Designing a minibinder against a Eubacteriales glyoxalase

The target is a glyoxalase from Eubacteriales, possibly one domain of a larger protein.

Target sequence: MKLKNPMLVVTNMDRSVAFYQAVLGLHVVLDFGANKTLTGGLALQTLETYREFLGTDQVFFGGNDFEVYFEEDDFDRFAAKLSQCGVEYVHPVKEHAWGQRVVRFYDPDRHIIEVGENMKAVCRRFLASGLTPEQTAARMDVPMKFVNACM

The starting binder has 68 residues: GMTQEEFSDYLMEIADGIEANERLSEEEKAALYAALYDASGEFMKNGSVSEETARYLEELYEKYVINQ

Computed backbone of the complex, before any changes:
Amino acid sequence: MKLKNPMLVVTNMDRSVAFYQAVLGLHVVLDFGANKTLTGGLALQTLETYREFLGTDQVFFGGNDFEVYFEEDDFDRFAAKLSQCGVEYVHPVKEHAWGQRVVRFYDPDRHIIEVGENMKAVCRRFLASGLTPEQTAARMDVPMKFVNACM
Amino acid sequence: GMTQEEFSDYLMEIADGIEANERLSEEEKAALYAALYDASGEFMKNGSVSEETARYLEELYEKYVINQ
């Protein structure tokens, strides 16, 4: 058994493709008409065809019980861009106790998207702020091995 | 010939190699993704790709998957 691609059902394919390109910088790399795959392997499926495959019209959006997670290497730049995109936030930028920043927002069909700061970038930010490697490991609650790999 | 699933896996492997490449500009990556998009559309329409498209994809595979 191999995990292949997560798939999101969308009510308007062109709108969703434009959203993922403008907000997350993704590009369509496979086009099979009613199903498109973006860079990184996220697939989009039209609602009409998905209902046909299921044999039911019972497709619901906005349950808040699923998310797609993306890692961002330049979180400040992304957060600034996101603030100009007019998205509906699930929550504003939050910082975890270990220093990682995350944000959650809705796509056009109310799928939750989470973008999280790259943990190596968090580590390098603490080192650049003047913390020793030992202080950084303690601050982030990570092994020294992880901090040493960031250097 | 490849099945649609095998061809999709092949294109995604190339796309992943392009994405991971640190020497390509954003514009160069976008152009390469567009080429993969076009190849997938050709396969969808015809059940295969032309010999020219196949050779180009082999060059991309060599460059961005094997020699990455």

The site on the target comprises strand residues V29, L30, D31, T37, L38 and G41, with loop residues K4, H27, V28, F32, T39 and G40. The binder initially meets it with Q4, S8, D9, L11, M12 and A15 from helix 1, and Y33, Y37, S40 and M44 from helix 2. All structures and outcomes here are computed predictions, untested by experiment.

Round 1. Problem: Binder M12 lies against target V29, L30 and T37, and binder Y33 against target H27, V29 and T39. Rate M12→H/Y33→W for its effect on predicted binding. Solution: Very harmful, most likely, so the starting design remains the current lead. The variant cannot be placed reliably on the target. A polar ring at 12 or extra bulk at 33 could be responsible.

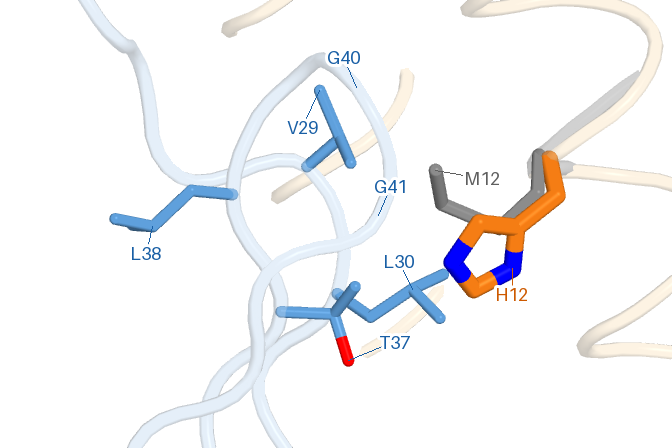
M12→H overlaid on the earlier pose, with the old side chain gray, the new one orange and target residues, including V29, L30 and T37, blue. Each close-up shows one of several predicted models, with close polar atoms joined by dashes; the discussion ignores those that don't recur across predictions.

Round 2. Problem: Binder E5, in helix 1, only grazes target K4. Would E5→D alter predicted binding relative to the current lead? Solution: No, hardly at all, and the change is dropped. The shorter acid has no lasting target contact, suggesting that the original touch contributes little.

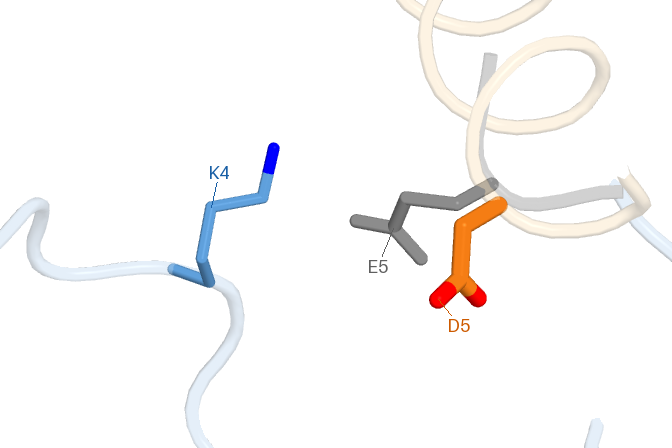
E5→D, with target K4.

Round 3. Problem: Binder Y37 rests on target V28 and D31, hydrogen-bonds to D31 and shares a backbone-to-backbone hydrogen bond with target V29. Is predicted binding lost with Y37→L? Solution: No, it is gained, and this becomes the current lead. L37 keeps only the packing against D31. Binder S8 shifts from target F32 to L30, and binder S40 also leaves F32. The contacts alone do not explain the gain.

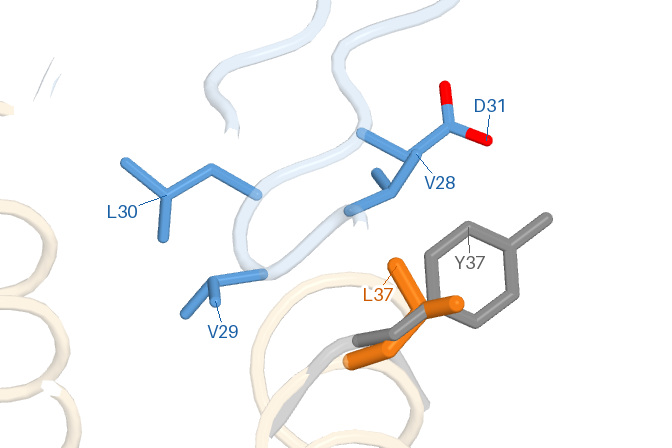
Y37→L, with target V28, V29, L30 and D31.

Round 4. Problem: Binder D16, in helix 1, brushes target G40, while binder S40 meets target L30 and hydrogen-bonds to the backbone of target D31. Rate D16→H/S40→R for predicted binding. Solution: Strongly harmful, most likely, and the pair is discarded. No dependable bound arrangement emerges. Arginine may be too long for the space serine occupies, but its effect cannot be separated from that of binder H16.

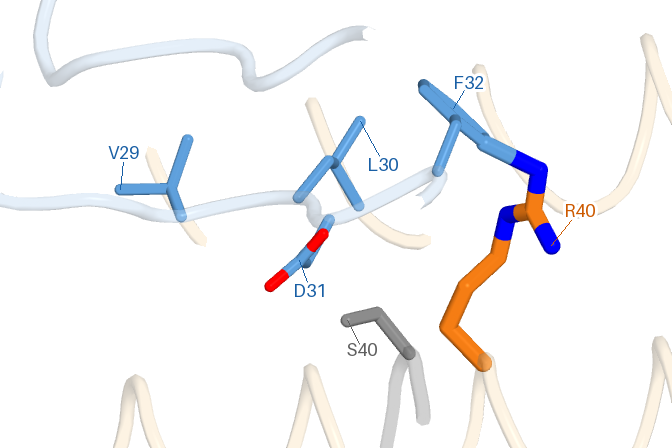
S40→R, with target V29, L30, D31 and F32.

Round 5. Problem: Binder D9 forms a salt bridge with target K4. Would D9→L leave the design binding any differently? Solution: Yes, more weakly in the prediction, so D9 stays. Leucine only skims K4 and cannot pair with its positive charge, which probably accounts for the decline.

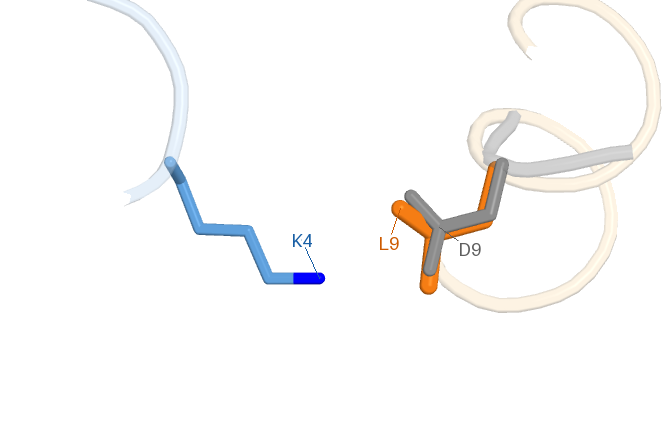
D9→L, with target K4.

Round 6. Problem: In the current lead's helix 2, Y33 contacts target H27 and T39, and L36 contacts target V29. Is predicted binding lost with Y33→W/L36→A? Solution: Yes, it declines sharply, and neither change is kept. Binder W33 lies against V29 and hydrogen-bonds to its backbone, while binder A36 has no stable contact. The new bond apparently cannot replace the packing given up at these two positions.

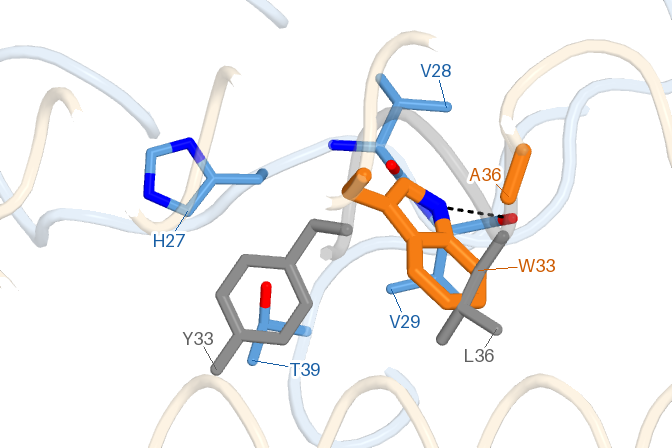
Y33→W/L36→A, with target H27, V28, V29 and T39.

Round 7. Problem: Binder Q4 touches target F32, and binder Y33 touches target H27 and T39. Rate Q4→E/Y33→L for predicted binding. Solution: Very harmful, most likely; the current lead stands. Both new residues keep those partners. Binder E19 gains packing with target T39, while binder L37 loses target D31. Removing the aromatic ring or putting a charge beside F32 might explain the cost.

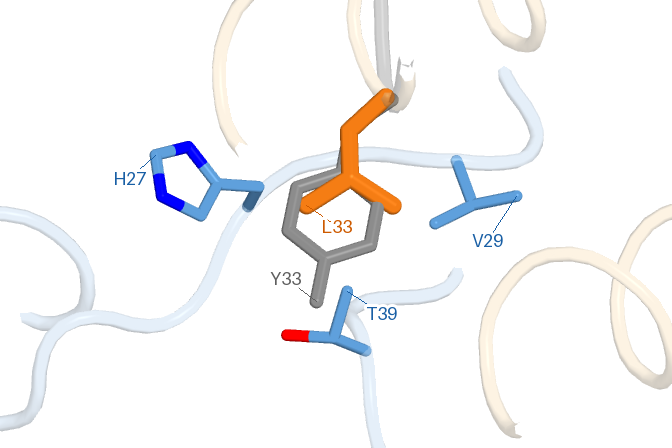
Y33→L, with target H27, V29 and T39.

Round 8. Problem: Binder E19, in helix 1, lightly touches target T39 and G40. Would E19→Q make a difference to binding? Solution: Yes, it is predicted to be stronger, and the change is carried forward. Q19 touches the same residues just as lightly. Binder L37 gains target V29, and binder S40 loses its hydrogen bond to the target D31 backbone. A neutral amide may suit this edge better than an acid, though the contacts give no clear reason.

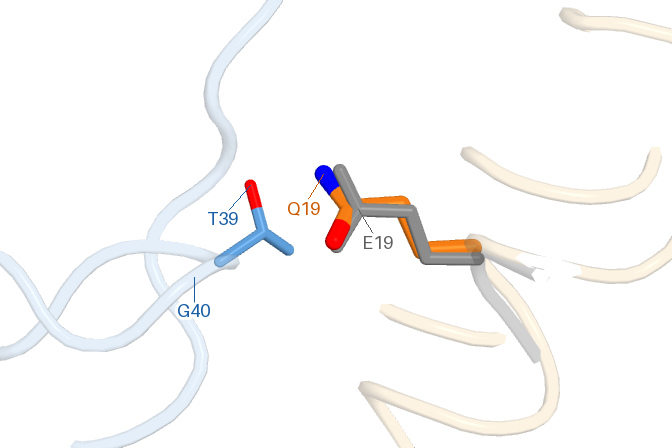
E19→Q, with target T39 and G40.

Round 9. Problem: Binder A30, in helix 2, grazes target H27, and binder Y33 rests on target H27 and T39. Is predicted binding lost with A30→G/Y33→Q? Solution: Yes, it falls steeply, and both are dropped. G30 still grazes H27, while Q33 keeps H27 but loses T39. Binder Q4, L36 and S40 lose packing, and binder E22 nears the like-charged target D73, although binder D16 and Q19 gain contacts. Glycine may loosen the helix, and glutamine lacks tyrosine's broad face.

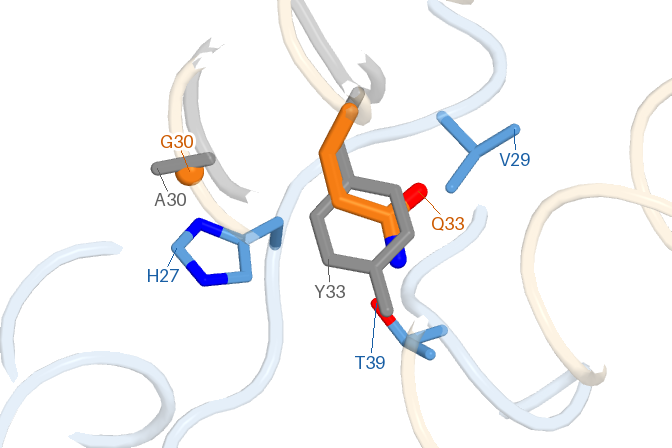
A30→G/Y33→Q, with target H27, V29 and T39.

Round 10. Problem: Binder S8 touches target L30, and binder L37 now spans target V28, V29, L30 and D31. Rate S8→E/L37→I for predicted binding. Solution: Severely harmful, most likely, so the current lead holds. E8 reaches target L30 and F32, but I37 retains only V28 and V29. Binder Y33 and S40 gain contacts as Q4 and L36 lose theirs. An acid among hydrophobic residues may be costly, as may isoleucine's branching close to the backbone.

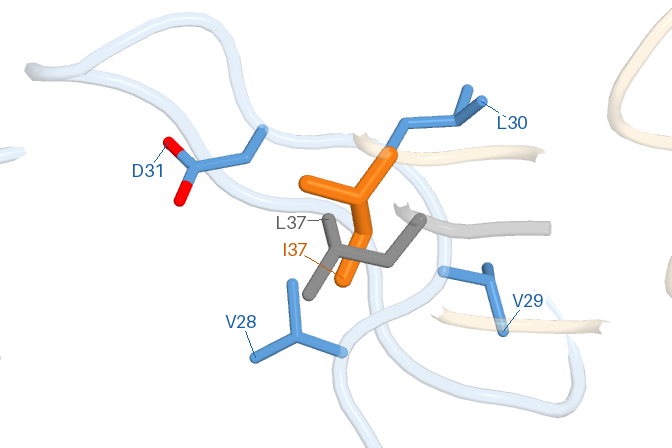
L37→I, with target V28, V29, L30 and D31.

Round 11. Problem: Binder S40 sits against target L30, while binder K63, in helix 3, has no consistent target contact. Would S40→H/K63→R alter binding? Solution: Yes, it is predicted to strengthen, and this becomes the current lead. H40 covers target L30, D31 and F32 and hydrogen-bonds to the D31 backbone. R63 still has no regular partner, so histidine is the likelier contributor, although neither change is tested alone.

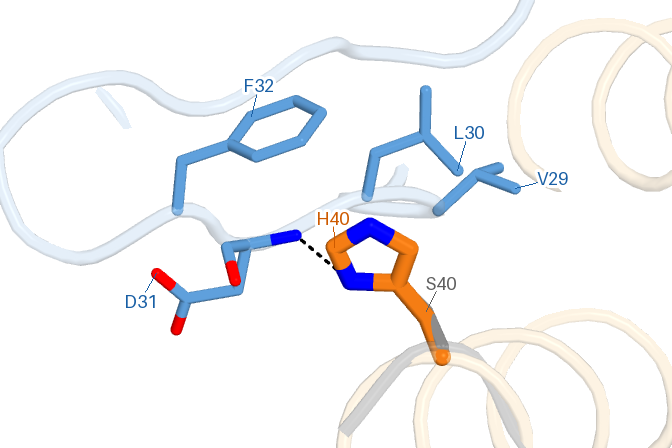
S40→H, with target V29, L30, D31 and F32.

Round 12. Problem: Binder M44 leans on target F32. Is predicted binding lost with M44→I? Solution: No, it is preserved, but without a clear gain M44 stays. Isoleucine meets the same ring, suggesting that either hydrophobic shape serves here.

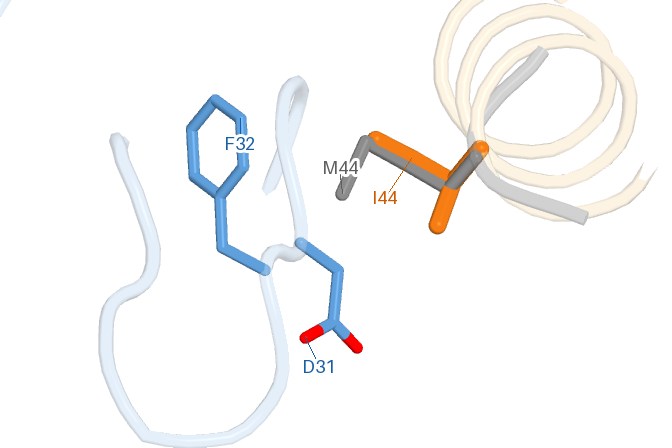
M44→I, with target D31 and F32.

Round 13. Problem: Binder Y33 contacts target H27 and T39, and binder L37 contacts target V28, V29 and L30. Rate Y33→F/L37→V for predicted binding. Solution: Harmful, most likely, and the pair is set aside. F33 keeps both partners, but V37 loses L30, and binder Q4 leaves target F32. Valine's shorter reach is a plausible cause, though tyrosine's hydroxyl may also matter.

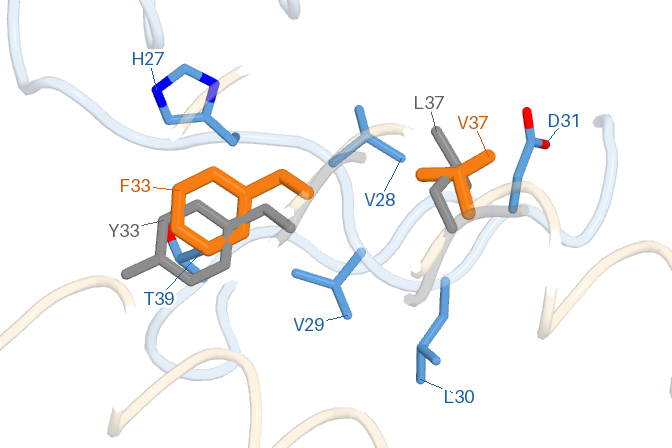
Y33→F/L37→V, with target H27, V28, V29, L30, D31 and T39.

Round 14. Problem: Binder L36 rests against target V29. Would L36→Y leave the design binding any differently? Solution: Yes, far more weakly in the prediction, so L36 stays. Y36 keeps the V29 contact and hydrogen-bonds to its backbone, and binder Y33 also reaches V29. These added contacts do not explain the loss; perhaps the ring crowds a space suited to leucine.

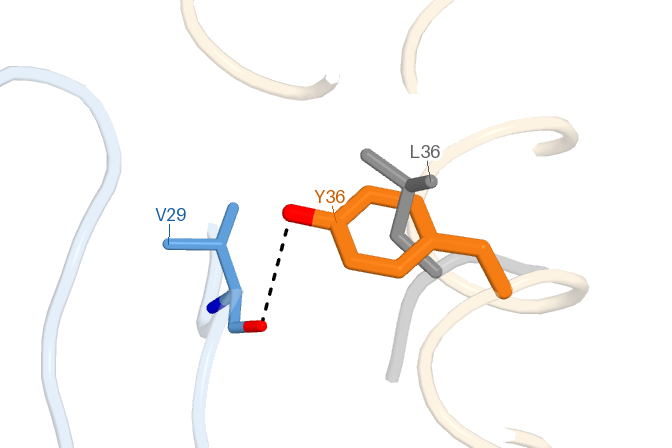
L36→Y, with target V29.

Round 15. Problem: Binder H40 covers target L30, D31 and F32 and hydrogen-bonds to the D31 backbone. Is predicted binding lost with H40→L? Solution: Yes, it declines, and H40 is retained. Leucine keeps the packing partners, but its side chain cannot form the hydrogen bond, a likely part of the cost. Target V29 also trades contact with binder L36 for binder Y33.

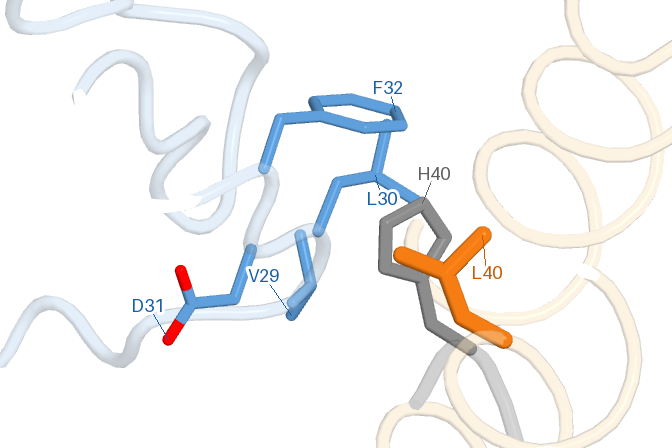
H40→L, with target V29, L30, D31 and F32.

Round 16. Problem: Binder D9 pairs with target K4, and binder L37 lies across target V28, V29 and L30. Rate D9→E/L37→Y for predicted binding. Solution: Neutral, most likely, leaving the current lead in place. E9 preserves the salt bridge, while Y37 meets target V28 and D31 and hydrogen-bonds to D31. Since leucine beats tyrosine in round 3, either E9 compensates or the intervening changes may have narrowed that preference.

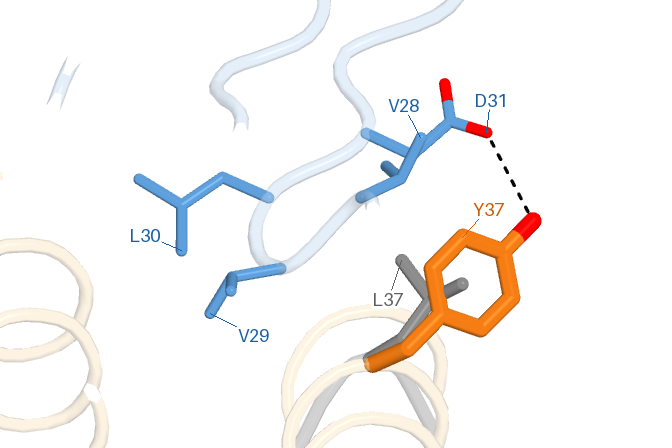
L37→Y, with target V28, V29, L30 and D31.

Round 17. Problem: Binder Y33 touches target H27 and T39, and binder L36 touches target V29. Would Y33→F/L36→F alter binding? Solution: Yes, it is expected to be much weaker, and neither change is kept. Both rings retain those partners and F33 adds V29, but binder L37 loses target V29 and L30. Crowding by a ring at 36 would agree with round 14, although this pair does not isolate it.

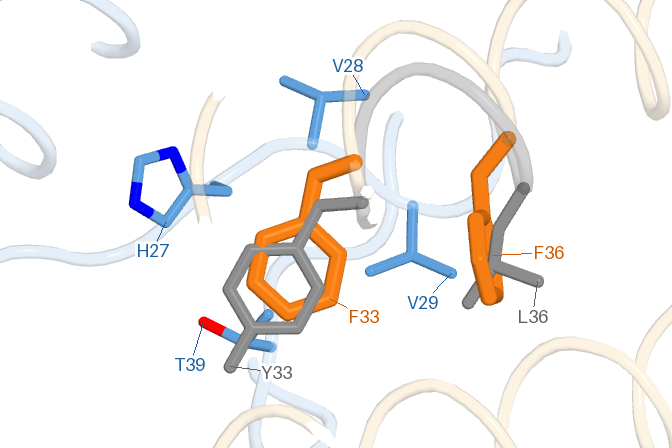
Y33→F/L36→F, with target H27, V28, V29 and T39.

Round 18. Problem: Binder H40 lies over target L30, D31 and F32, with a hydrogen bond to the D31 backbone. Is predicted binding lost with H40→R? Solution: Yes, it drops greatly, so H40 stays. Arginine keeps the hydrogen bond but packs only against F32. Binder Q4, L36 and M44 lose their packing, while Q19 and Y33 gain some. The long, charged side chain probably disturbs its neighbours, and the bond alone seems insufficient.

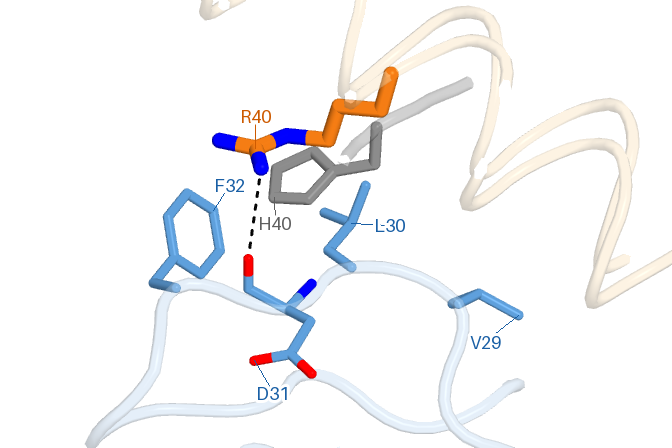
H40→R, with target V29, L30, D31 and F32.

The best design overall comes from round 11: GMTQEEFSDYLMEIADGIQANERLSEEEKAALYAALLDAHGEFMKNGSVSEETARYLEELYERYVINQ

It carries E19→Q/Y37→L/S40→H/K63→R, has a confidently modelled interface and is predicted to bind far better than the starting design.

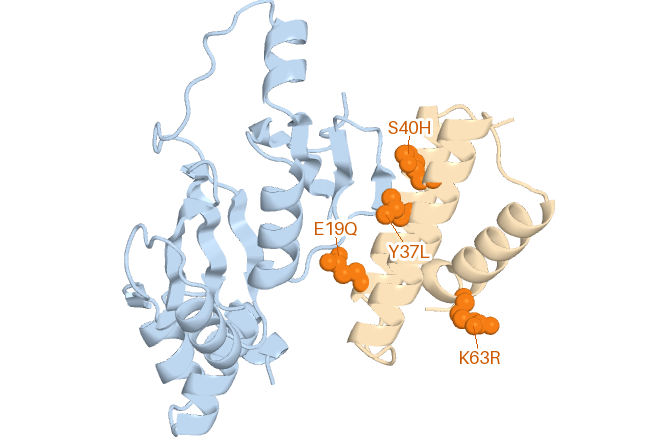
The final complex, with the target pale blue, the binder pale orange and the side chains that differ from the start as orange spheres.

The predictions favor a binder that covers the target's hydrophobic V29, L30 and F32 with two helices. On helix 1, L11, M12 and A15 supply nonpolar packing beside Q4 and S8, though none is tested alone. Binder position 9 does best with an acid facing target K4, and position 19 with glutamine over glutamate. On helix 2, the favored set is tyrosine at 33 against target H27 and T39, leucines at 36 and 37 around target V29, and histidine at 40, which combines packing with a hydrogen bond to the target D31 backbone. Methionine or isoleucine serves at binder position 44.

In the binder, the predictions argue against losing the acid at 9, placing an aromatic ring at 36, or using leucine or especially arginine at 40. Replacing M12 or Y33, adding acids at 4 or 8, and using isoleucine or valine at 37 also look unfavorable, though that evidence comes only from paired changes.